# A nanobody against a DUF1330 protein

A glutamate on one of the target's helices lies at the middle of this site, ringed by side chains from the nanobody's CDR loops. The target is a DUF1330 domain-containing protein from Gammaproteobacteria.

Target sequence: MAGFVIGDTKTPIQMVNLLKFKDKAEYKDGRETELTGEEAYKIYATEVAGHLKKVGGKLIFSGIVSRLVIGEVDELWDWVAIAEYPNRKAMRSMIMDKDYQESEKHRSAGLSGQLNIETKTHQ

Starting nanobody: QVQLQESGGGLVQAGGSLRLSCVASGRSLSGFTTVWFRQAPGKERKFVAAILQEFSSYAESVKGRFTISRDNAKNTVHLQMNSLKPEDTAVYYCHSRDLSGGPDYWGKGTQVTVSS

Predicted structure:
């Protein structure tokens, strides 16, 4: 993917996360767990707040999907989270950080599906 | 060696409050994620709340009633439990995890019993 092609690297980005949880968390390292997917994700959510702050980012929205008001889909997402980063480089720095990668294990363990959509503020 | 010790459990009437403490020895709790879990008789261990620095998360069943906090001077994490219900009855465990992938640690648990 050419996501690092030259463009405005000073503009903040808002990453929209659409999240679907597993019933039971499953870790790739094989650790046994009694956590639900959502419970594992909440451990990650606690830790990622620190990772975001470290790179100048922040969580700007988190919400449980309660219902579909208009439209048609086969399944709804469980949760929406929106994180703001000062730029793409800040997000990349967080993703490459070894401590973040340890926290990310809880994210991966908790999710059965995700979309991670970059947006920028209009105006 | 790292050891975690919970305290503050006991018997309380529904609607009452308890304050649990988790004291660590052998390492500072600052910089580590502390998680409270609970296990009711015959049930699986369930997430209650987590704290790292100023950041916290809660199970939906306890949100608004429980507050997790950290006292760095005493190397202690607290769980303030208000508006207790009989379904909050469980052994409560303190769990500490290293962001760097080091070993996890568990306390021995403290019993909380909420009578109706």
């Amino acid at each position: 993917m050419a996501g690092f092609v030259i463009g405005d690297t000073k503009t903040p980005i808002q990453m929209v996360n659409l999240l679907k949880f597993k019933d039971k968390a499953e870790y790739k390292d094989g650790r046994e767990t009694e956590l639900t997917g959502e419970e594992a994700y909440k451990i990650y959510a606690t830790e990622v707040a620190g990772h975001l702050k470290k790179v100048g980012g922040k969580l700007i929205f988190s919400g449980i999907v309660s219902r579909l008001v208009i439209g048609e889909v086969d399944e709804l997402w469980d949760w929406v989270a929106i994180a703001e980063y000062p730029n793409r480089k800040a997000m990349r720095s967080m993703i490459m950080d070894k401590d973040y990668q340890e926290s990310e294990k809880h994210r991966s363990a908790g999710l059965s599906g995700q979309l991670n959509i970059e947006t920028k503020t209009h105006q | 060696q790292v050891q975690l010790q919970e305290s503050g459990g006991g018997l309380v009437q529904a609607g009452g409050s308890l304050r649990l403490s988790c004291v660590a020895s052998g390492r500072s709790l600052s910089g580590f994620t502390t998680v409270w879990f609970r296990q009711a008789p015959g049930k699986e261990r369930k997430f209650v709340a987590a704290i790292l620095q100023e950041f916290s998360s809660y199970a939906e069943s306890v949100k608004g009633r429980f507050t997790i906090s950290r006292d760095n001077a005493k190397n202690t994490v607290h769980l303030q439990m208000n508006s207790l219900k009989p379904e909050d009855t469980a052994v409560y465990y303190c769990h500490s995890r290293d962001l760097s992938g080091g070993p996890d640690y568990w306390g021995k648990g403290t019993q909380v019993t909420v009578s109706s």

Every structure here is a prediction, and every effect on binding is computed from those structures, not measured. Numbering is sequential along each chain and follows no antibody scheme.

The central glutamate is target E47. Binder CDR2 lies along its helix from K42 to K53, while the framework reaches target E34, L35 and E39. Each trial edits the baseline, the best design so far, and edits are kept only when they yield a new baseline.

## CDR2 and CDR3 around target E47

What follows from S to T at position 56 and G to E at position 101? The variant is predicted to bind far more weakly. Binder S56 only grazes target T46, and G101 only grazes target E102. The new glutamate might repel E102, but the variant has no reliable pose, and such faint contacts explain little.

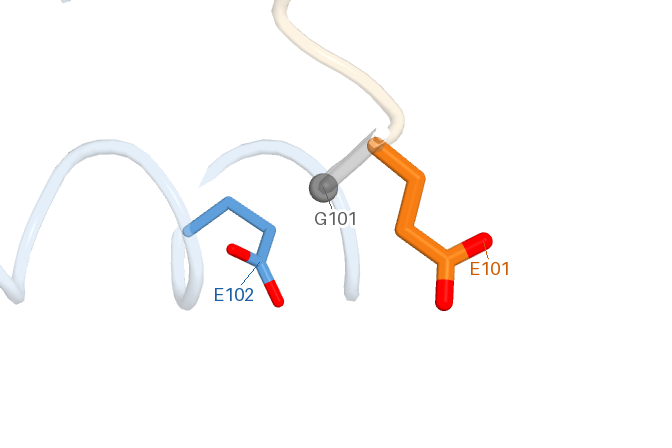
G to E at position 101 near target E102, with the old side chain gray, the new one orange and target residues blue. In every panel, a dashed line is a polar contact in that particular model; the description keeps to bonds found in a majority of the models.

How about A to R at position 50 with R to L at position 97? This pair is computed to be strongly unfavorable, leaving no credible pose. Binder A50 sits against target T46, where arginine may not fit. Leucine in CDR3 also cannot reproduce R97's salt bridge to target E47 or its side-chain hydrogen bonding at H106.

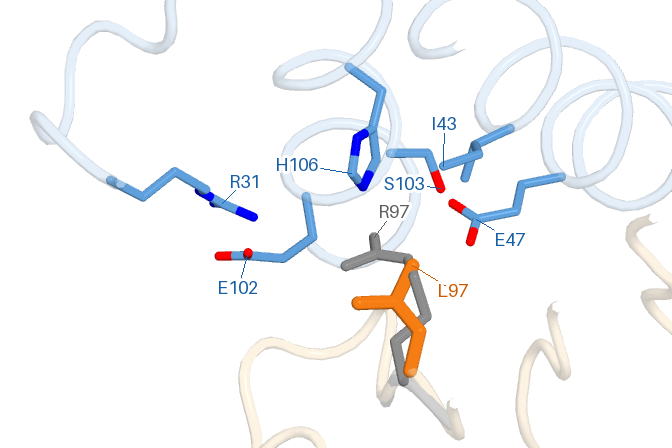
R to L at position 97, overlaid on the earlier pose, with target R31, E47 and H106.

What do L to F at position 52 and G to E at position 101 do? Predicted binding is about unchanged. The larger CDR2 side chain touches target T46 as well as E47, while binder E101 finds no lasting partner. Binder E60 loses its salt bridge to target K42, perhaps offsetting the added packing.

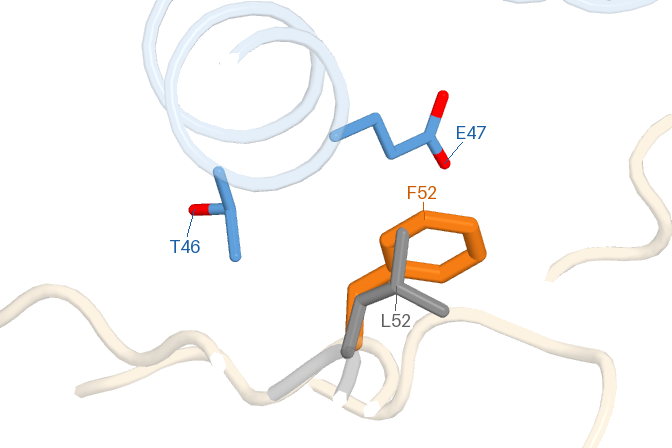
L to F at position 52 beside target T46 and E47.

What if I to T at position 51, F to A at 55, S to V at 56 and R to I at 97 come together? Much weaker binding is predicted, with no dependable pose. Binder I51 and S56 barely reach the target. Likelier causes are removing the F55 ring from target A49, G50 and K53, and removing the charge of R97 from E47.

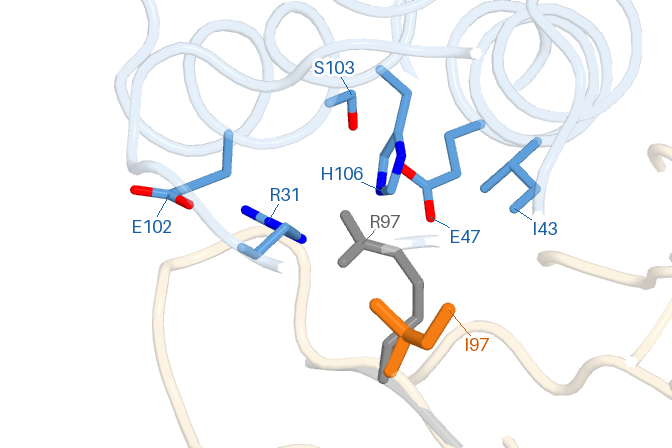
R to I at position 97, overlaid on the earlier pose, with target R31, E47 and H106.

## CDR2 along the target helix

How does the design take L to V at position 52 and S to Y at position 57? The computed effect is roughly neutral. Binder S57 hydrogen-bonds to target T46 and the K42 backbone, whereas Y57 rests on A45 and W79 and hydrogen-bonds to S62. Binder position 52 trades target E47 for T46. The nanobody docks differently, so the baseline pose may still lack room for Y57.

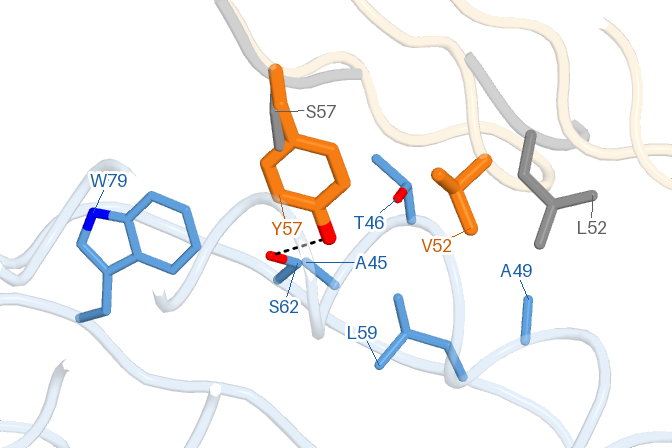
S to Y at position 57 and L to V at 52, with the old binder overlaid on the new pose, near target A45, T46, S62 and W79.

What comes of T to N at position 33, L to K at 52, F to Y at 55 and S to Y at 57? The set is computed to be highly unfavorable, and no convincing pose emerges. Binder T33, in CDR1, hydrogen-bonds to target E47, and the other edited residues all line the same helix. With so much altered, no single cause stands out.

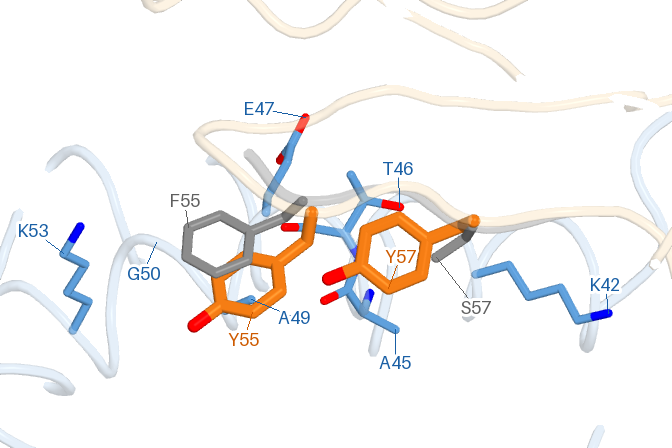
S to Y at position 57 and F to Y at 55, overlaid on the earlier pose, along target K42, T46, G50 and K53.

And S to K at position 57 with R to K at position 97? This design is predicted to bind much more weakly and has no trustworthy pose. Binder K57 would put a positive charge near target K42. K97 keeps its charge but lacks arginine's broad hydrogen-bonding tip, which may matter between target E47 and H106.

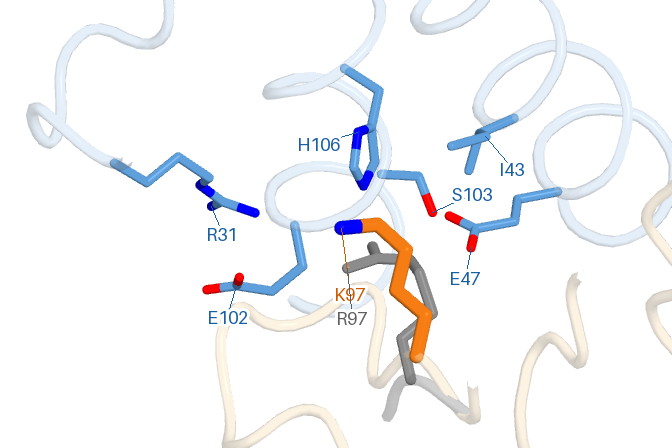
R to K at position 97, overlaid on the earlier pose, with target R31, E47 and H106.

What happens with A to R at position 50, L to N at 52, F to L at 55 and S to A at 100? The combination is computed to be very unfavorable, without a settled pose. Binder S100 only brushes target D99 and E102, so suspicion falls on CDR2, where the edits could crowd target T46 and thin the packing from E47 to K53.

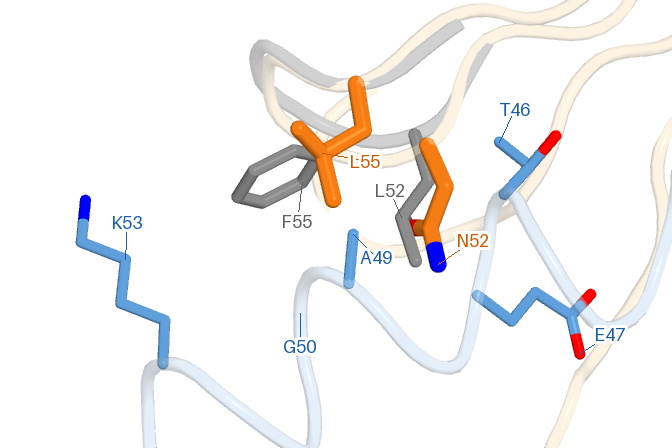
F to L at position 55 and L to N at 52, overlaid on the earlier pose, along target T46, E47, G50 and K53.

Where do L to Y at position 52 and S to R at position 100 lead? The variant is predicted to bind more tightly and becomes the baseline. Binder Y52 covers target T46 as well as E47, while R100 only skims E102. Binder F47 gains a backbone hydrogen bond to target E39, though it loses I43. Tyrosine plausibly suits this partly polar surface, but it is not tested alone.

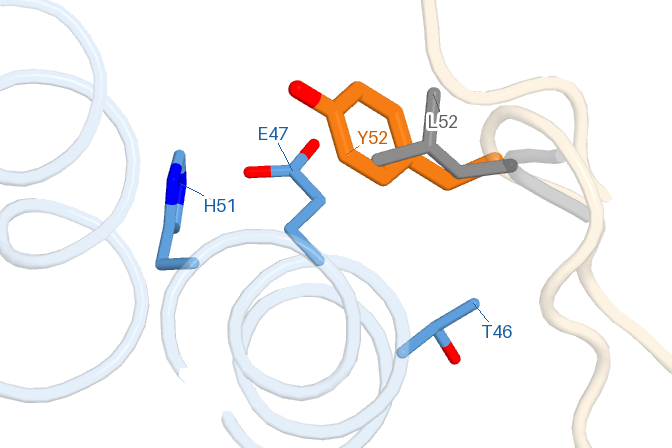
L to Y at position 52 beside target T46, E47 and H51.

What about Y to F at position 52, E to K at 54, S to D at 57 and R to K at 97? Predicted binding is far weaker. Binder F52 keeps the same packing, but K54 replaces a salt bridge to target K53 with a like-charge encounter. Binder D57 loses the hydrogen bond to target T46, and K97 still faces the positive R31. The charge reversal is a plausible contributor, especially as binder F55 also leaves K53.

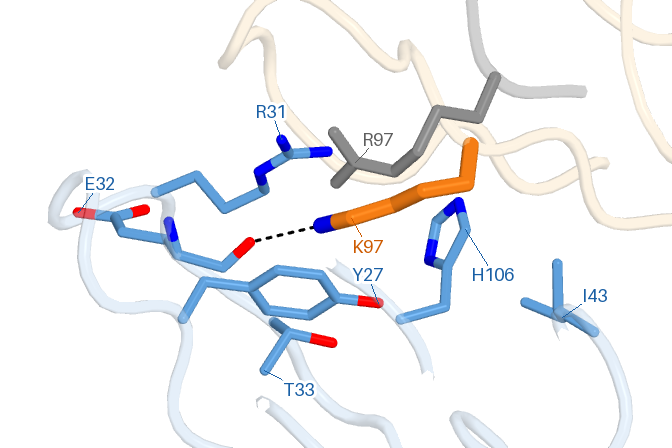
R to K at position 97 among target Y27, R31 and H106.

How do Y to K at position 52 and F to S at position 55 fare? They are computed to be strongly unfavorable, with no reliable pose. Both binder rings are removed from the target helix between T46 and K53. Lysine could in principle pair with target E47, but that seems not to replace the lost packing.

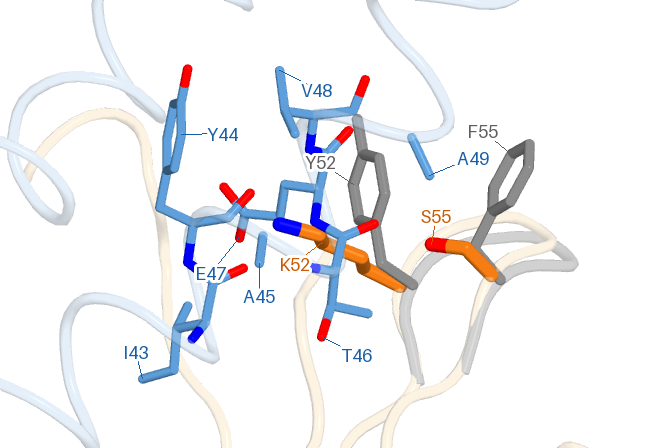
F to S at position 55 and Y to K at 52, overlaid on the earlier pose, along target T46, E47 and A49.

## The loops flanking the helix

What results from T to G at position 33 and D to R at position 104? Far weaker binding is predicted, and the pose is unresolved. Glycine removes the binder hydroxyl that bonds to target E47. Binder D104 has no stable target contact, though an arginine there might approach the like-charged target R31.

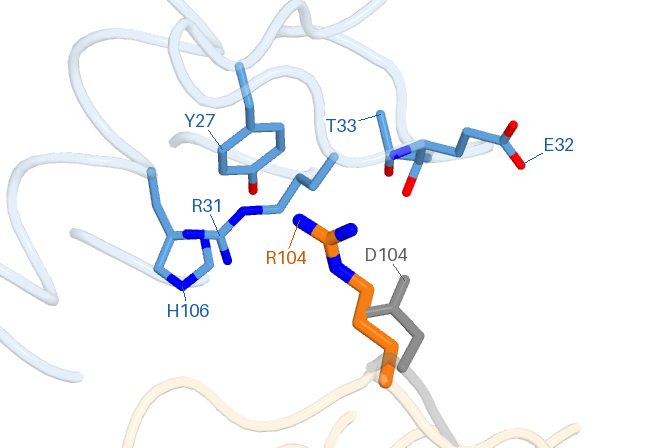
D to R at position 104, overlaid on the earlier pose, near target Y27, R31 and H106.

What of T to I at position 33, F to H at 55, S to L at 57 and D to Y at 104? The computed effect is very unfavorable, with no credible pose. Binder I33 and L57 cannot form the side-chain hydrogen bonds to target E47 and T46, and H55 offers A49 and G50 a more polar ring. Any of these could contribute, while binder D104 has no lasting contact to lose.

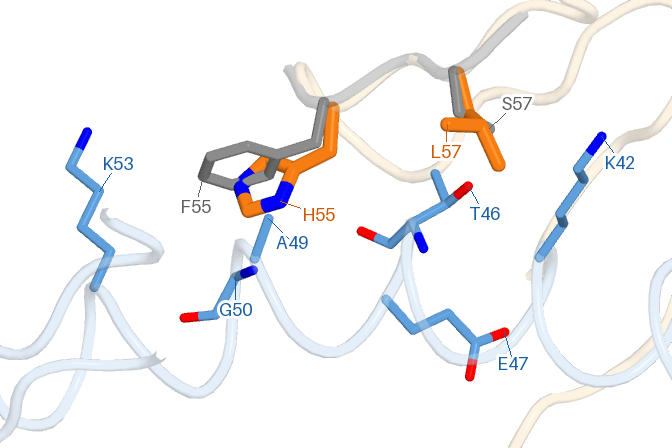
F to H at position 55 and S to L at 57, overlaid on the earlier pose, along target K42, T46, G50 and K53.

What happens on making S to T at position 56 and R to S at position 100? The pair is computed to be favorable, giving a new baseline. Binder T56 still only grazes target T46, and S100 just brushes D99. Elsewhere, binder F47 regains target I43 and E60 forms a salt bridge with K42, so the benefit may be indirect. Y52 stays and evidently does not need R100.

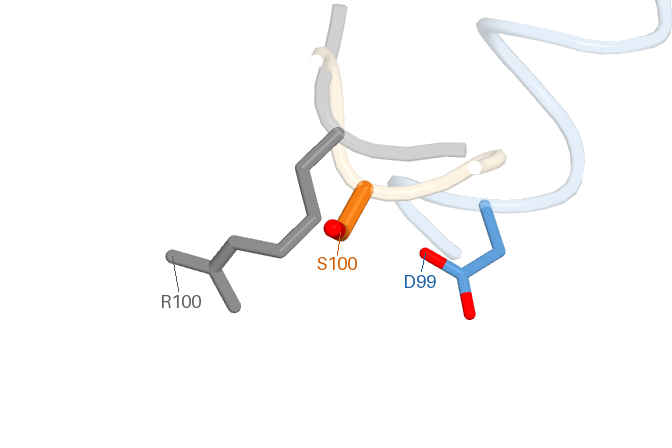
R to S at position 100 near target D99, with the old binder overlaid on the new pose.

What do F to L at position 55 and Y to Q at position 58 bring? The design is predicted to bind much more weakly. Binder L55 keeps target A49 and G50 but misses K53, and Q58 loses the backbone hydrogen bond to K42. The pose shifts, breaking binder E54's salt bridge and lifting F47 off target E39 and I43. The aromatic side chains may help hold the loop in place.

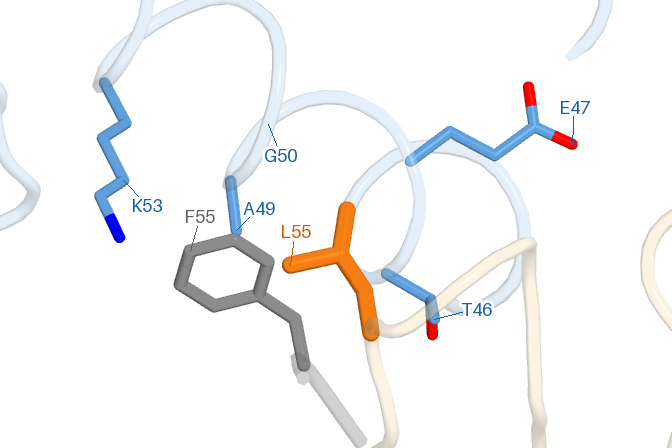
F to L at position 55 beside target A49, G50 and K53.

## The surface around target E47 and H106

How about Y to W at position 52 and R to G at position 97? These edits are computed to be highly unfavorable, and no dependable pose remains. Tryptophan may be too large where binder Y52 meets target T46, E47 and G50. Glycine also erases R97's side-chain contacts with target E47 and H106.

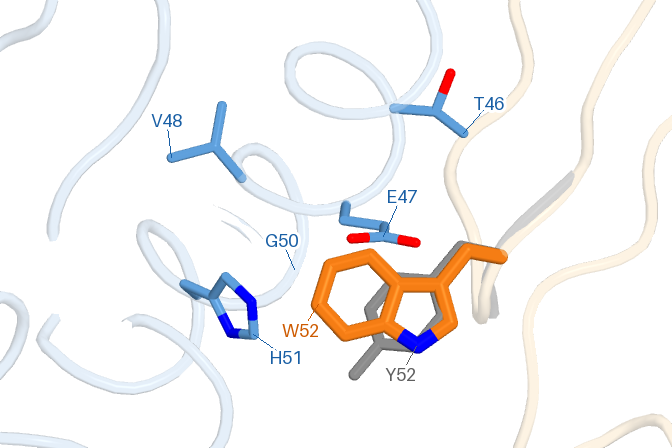
Y to W at position 52, overlaid on the earlier pose, with target T46, E47, G50 and H51.

What follows from T to S at position 33, S to N at 57, G to E at 101 and P to K at 103? Tighter binding is predicted, and this becomes the baseline. Binder S33 preserves the hydrogen bond to target E47, and N57 trades its bond to T46 for packing on K42. Binder E101 and K103 make no steady contact. Binder Y52 now reaches target H51, while R97 loses its H106 hydrogen bond and pairs with E102. The credit cannot be divided.

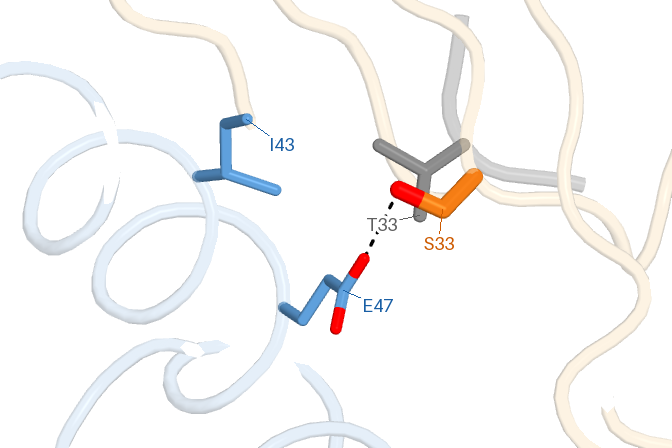
T to S at position 33 beside target I43 and E47.

And A to G at position 59 with R to Y at position 97? The variant is predicted to bind more weakly. Binder position 59 loses only a faint touch on target K42. Binder Y97 packs against target Y27 and H106 but gives up the E102 salt bridge, and L99 leaves E47. These losses may outweigh escaping the positive target R31 and K105.

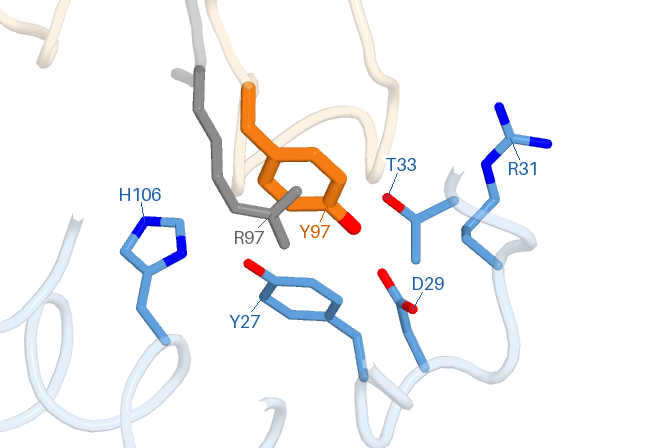
R to Y at position 97 near target Y27, R31 and H106, with the old binder overlaid on the new pose.

## What this target wants from a binder

The best design carries T to S at position 33, L to Y at 52, S to T at 56, S to N at 57, G to E at 101 and P to K at 103. It is predicted to bind far more tightly than the start, with a confidently modelled interface.

Final nanobody: QVQLQESGGGLVQAGGSLRLSCVASGRSLSGFSTVWFRQAPGKERKFVAAIYQEFTNYAESVKGRFTISRDNAKNTVHLQMNSLKPEDTAVYYCHSRDLSEGKDYWGKGTQVTVSS

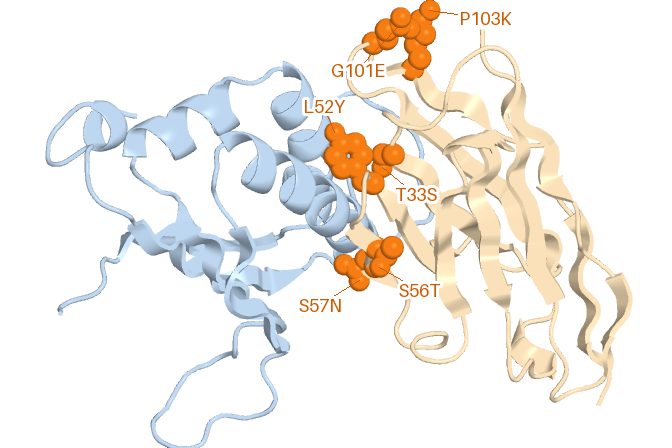
The whole final complex, with the target pale blue, the binder pale orange and side chains that differ from the start as orange spheres.

Because edits always come in groups, these preferences are inferences. The predictions favor aromatic cover along the target helix: binder Y52 over T46 to H51, and F55 over A49, G50 and K53. They favor a small hydroxyl side chain at binder position 33 for target E47, alanine at 50 against T46, and serine or asparagine at 57.

The favored designs keep binder E54 and E60 opposite target K53 and K42, and R97 within reach of target E47 or E102. Binder F37, R45, F47 and Y58 support the stretch from target E34 to I43.

The predictions argue against replacing binder F55 or R97, putting arginine at position 50, reversing the charge at 54, or removing the hydroxyl at 33.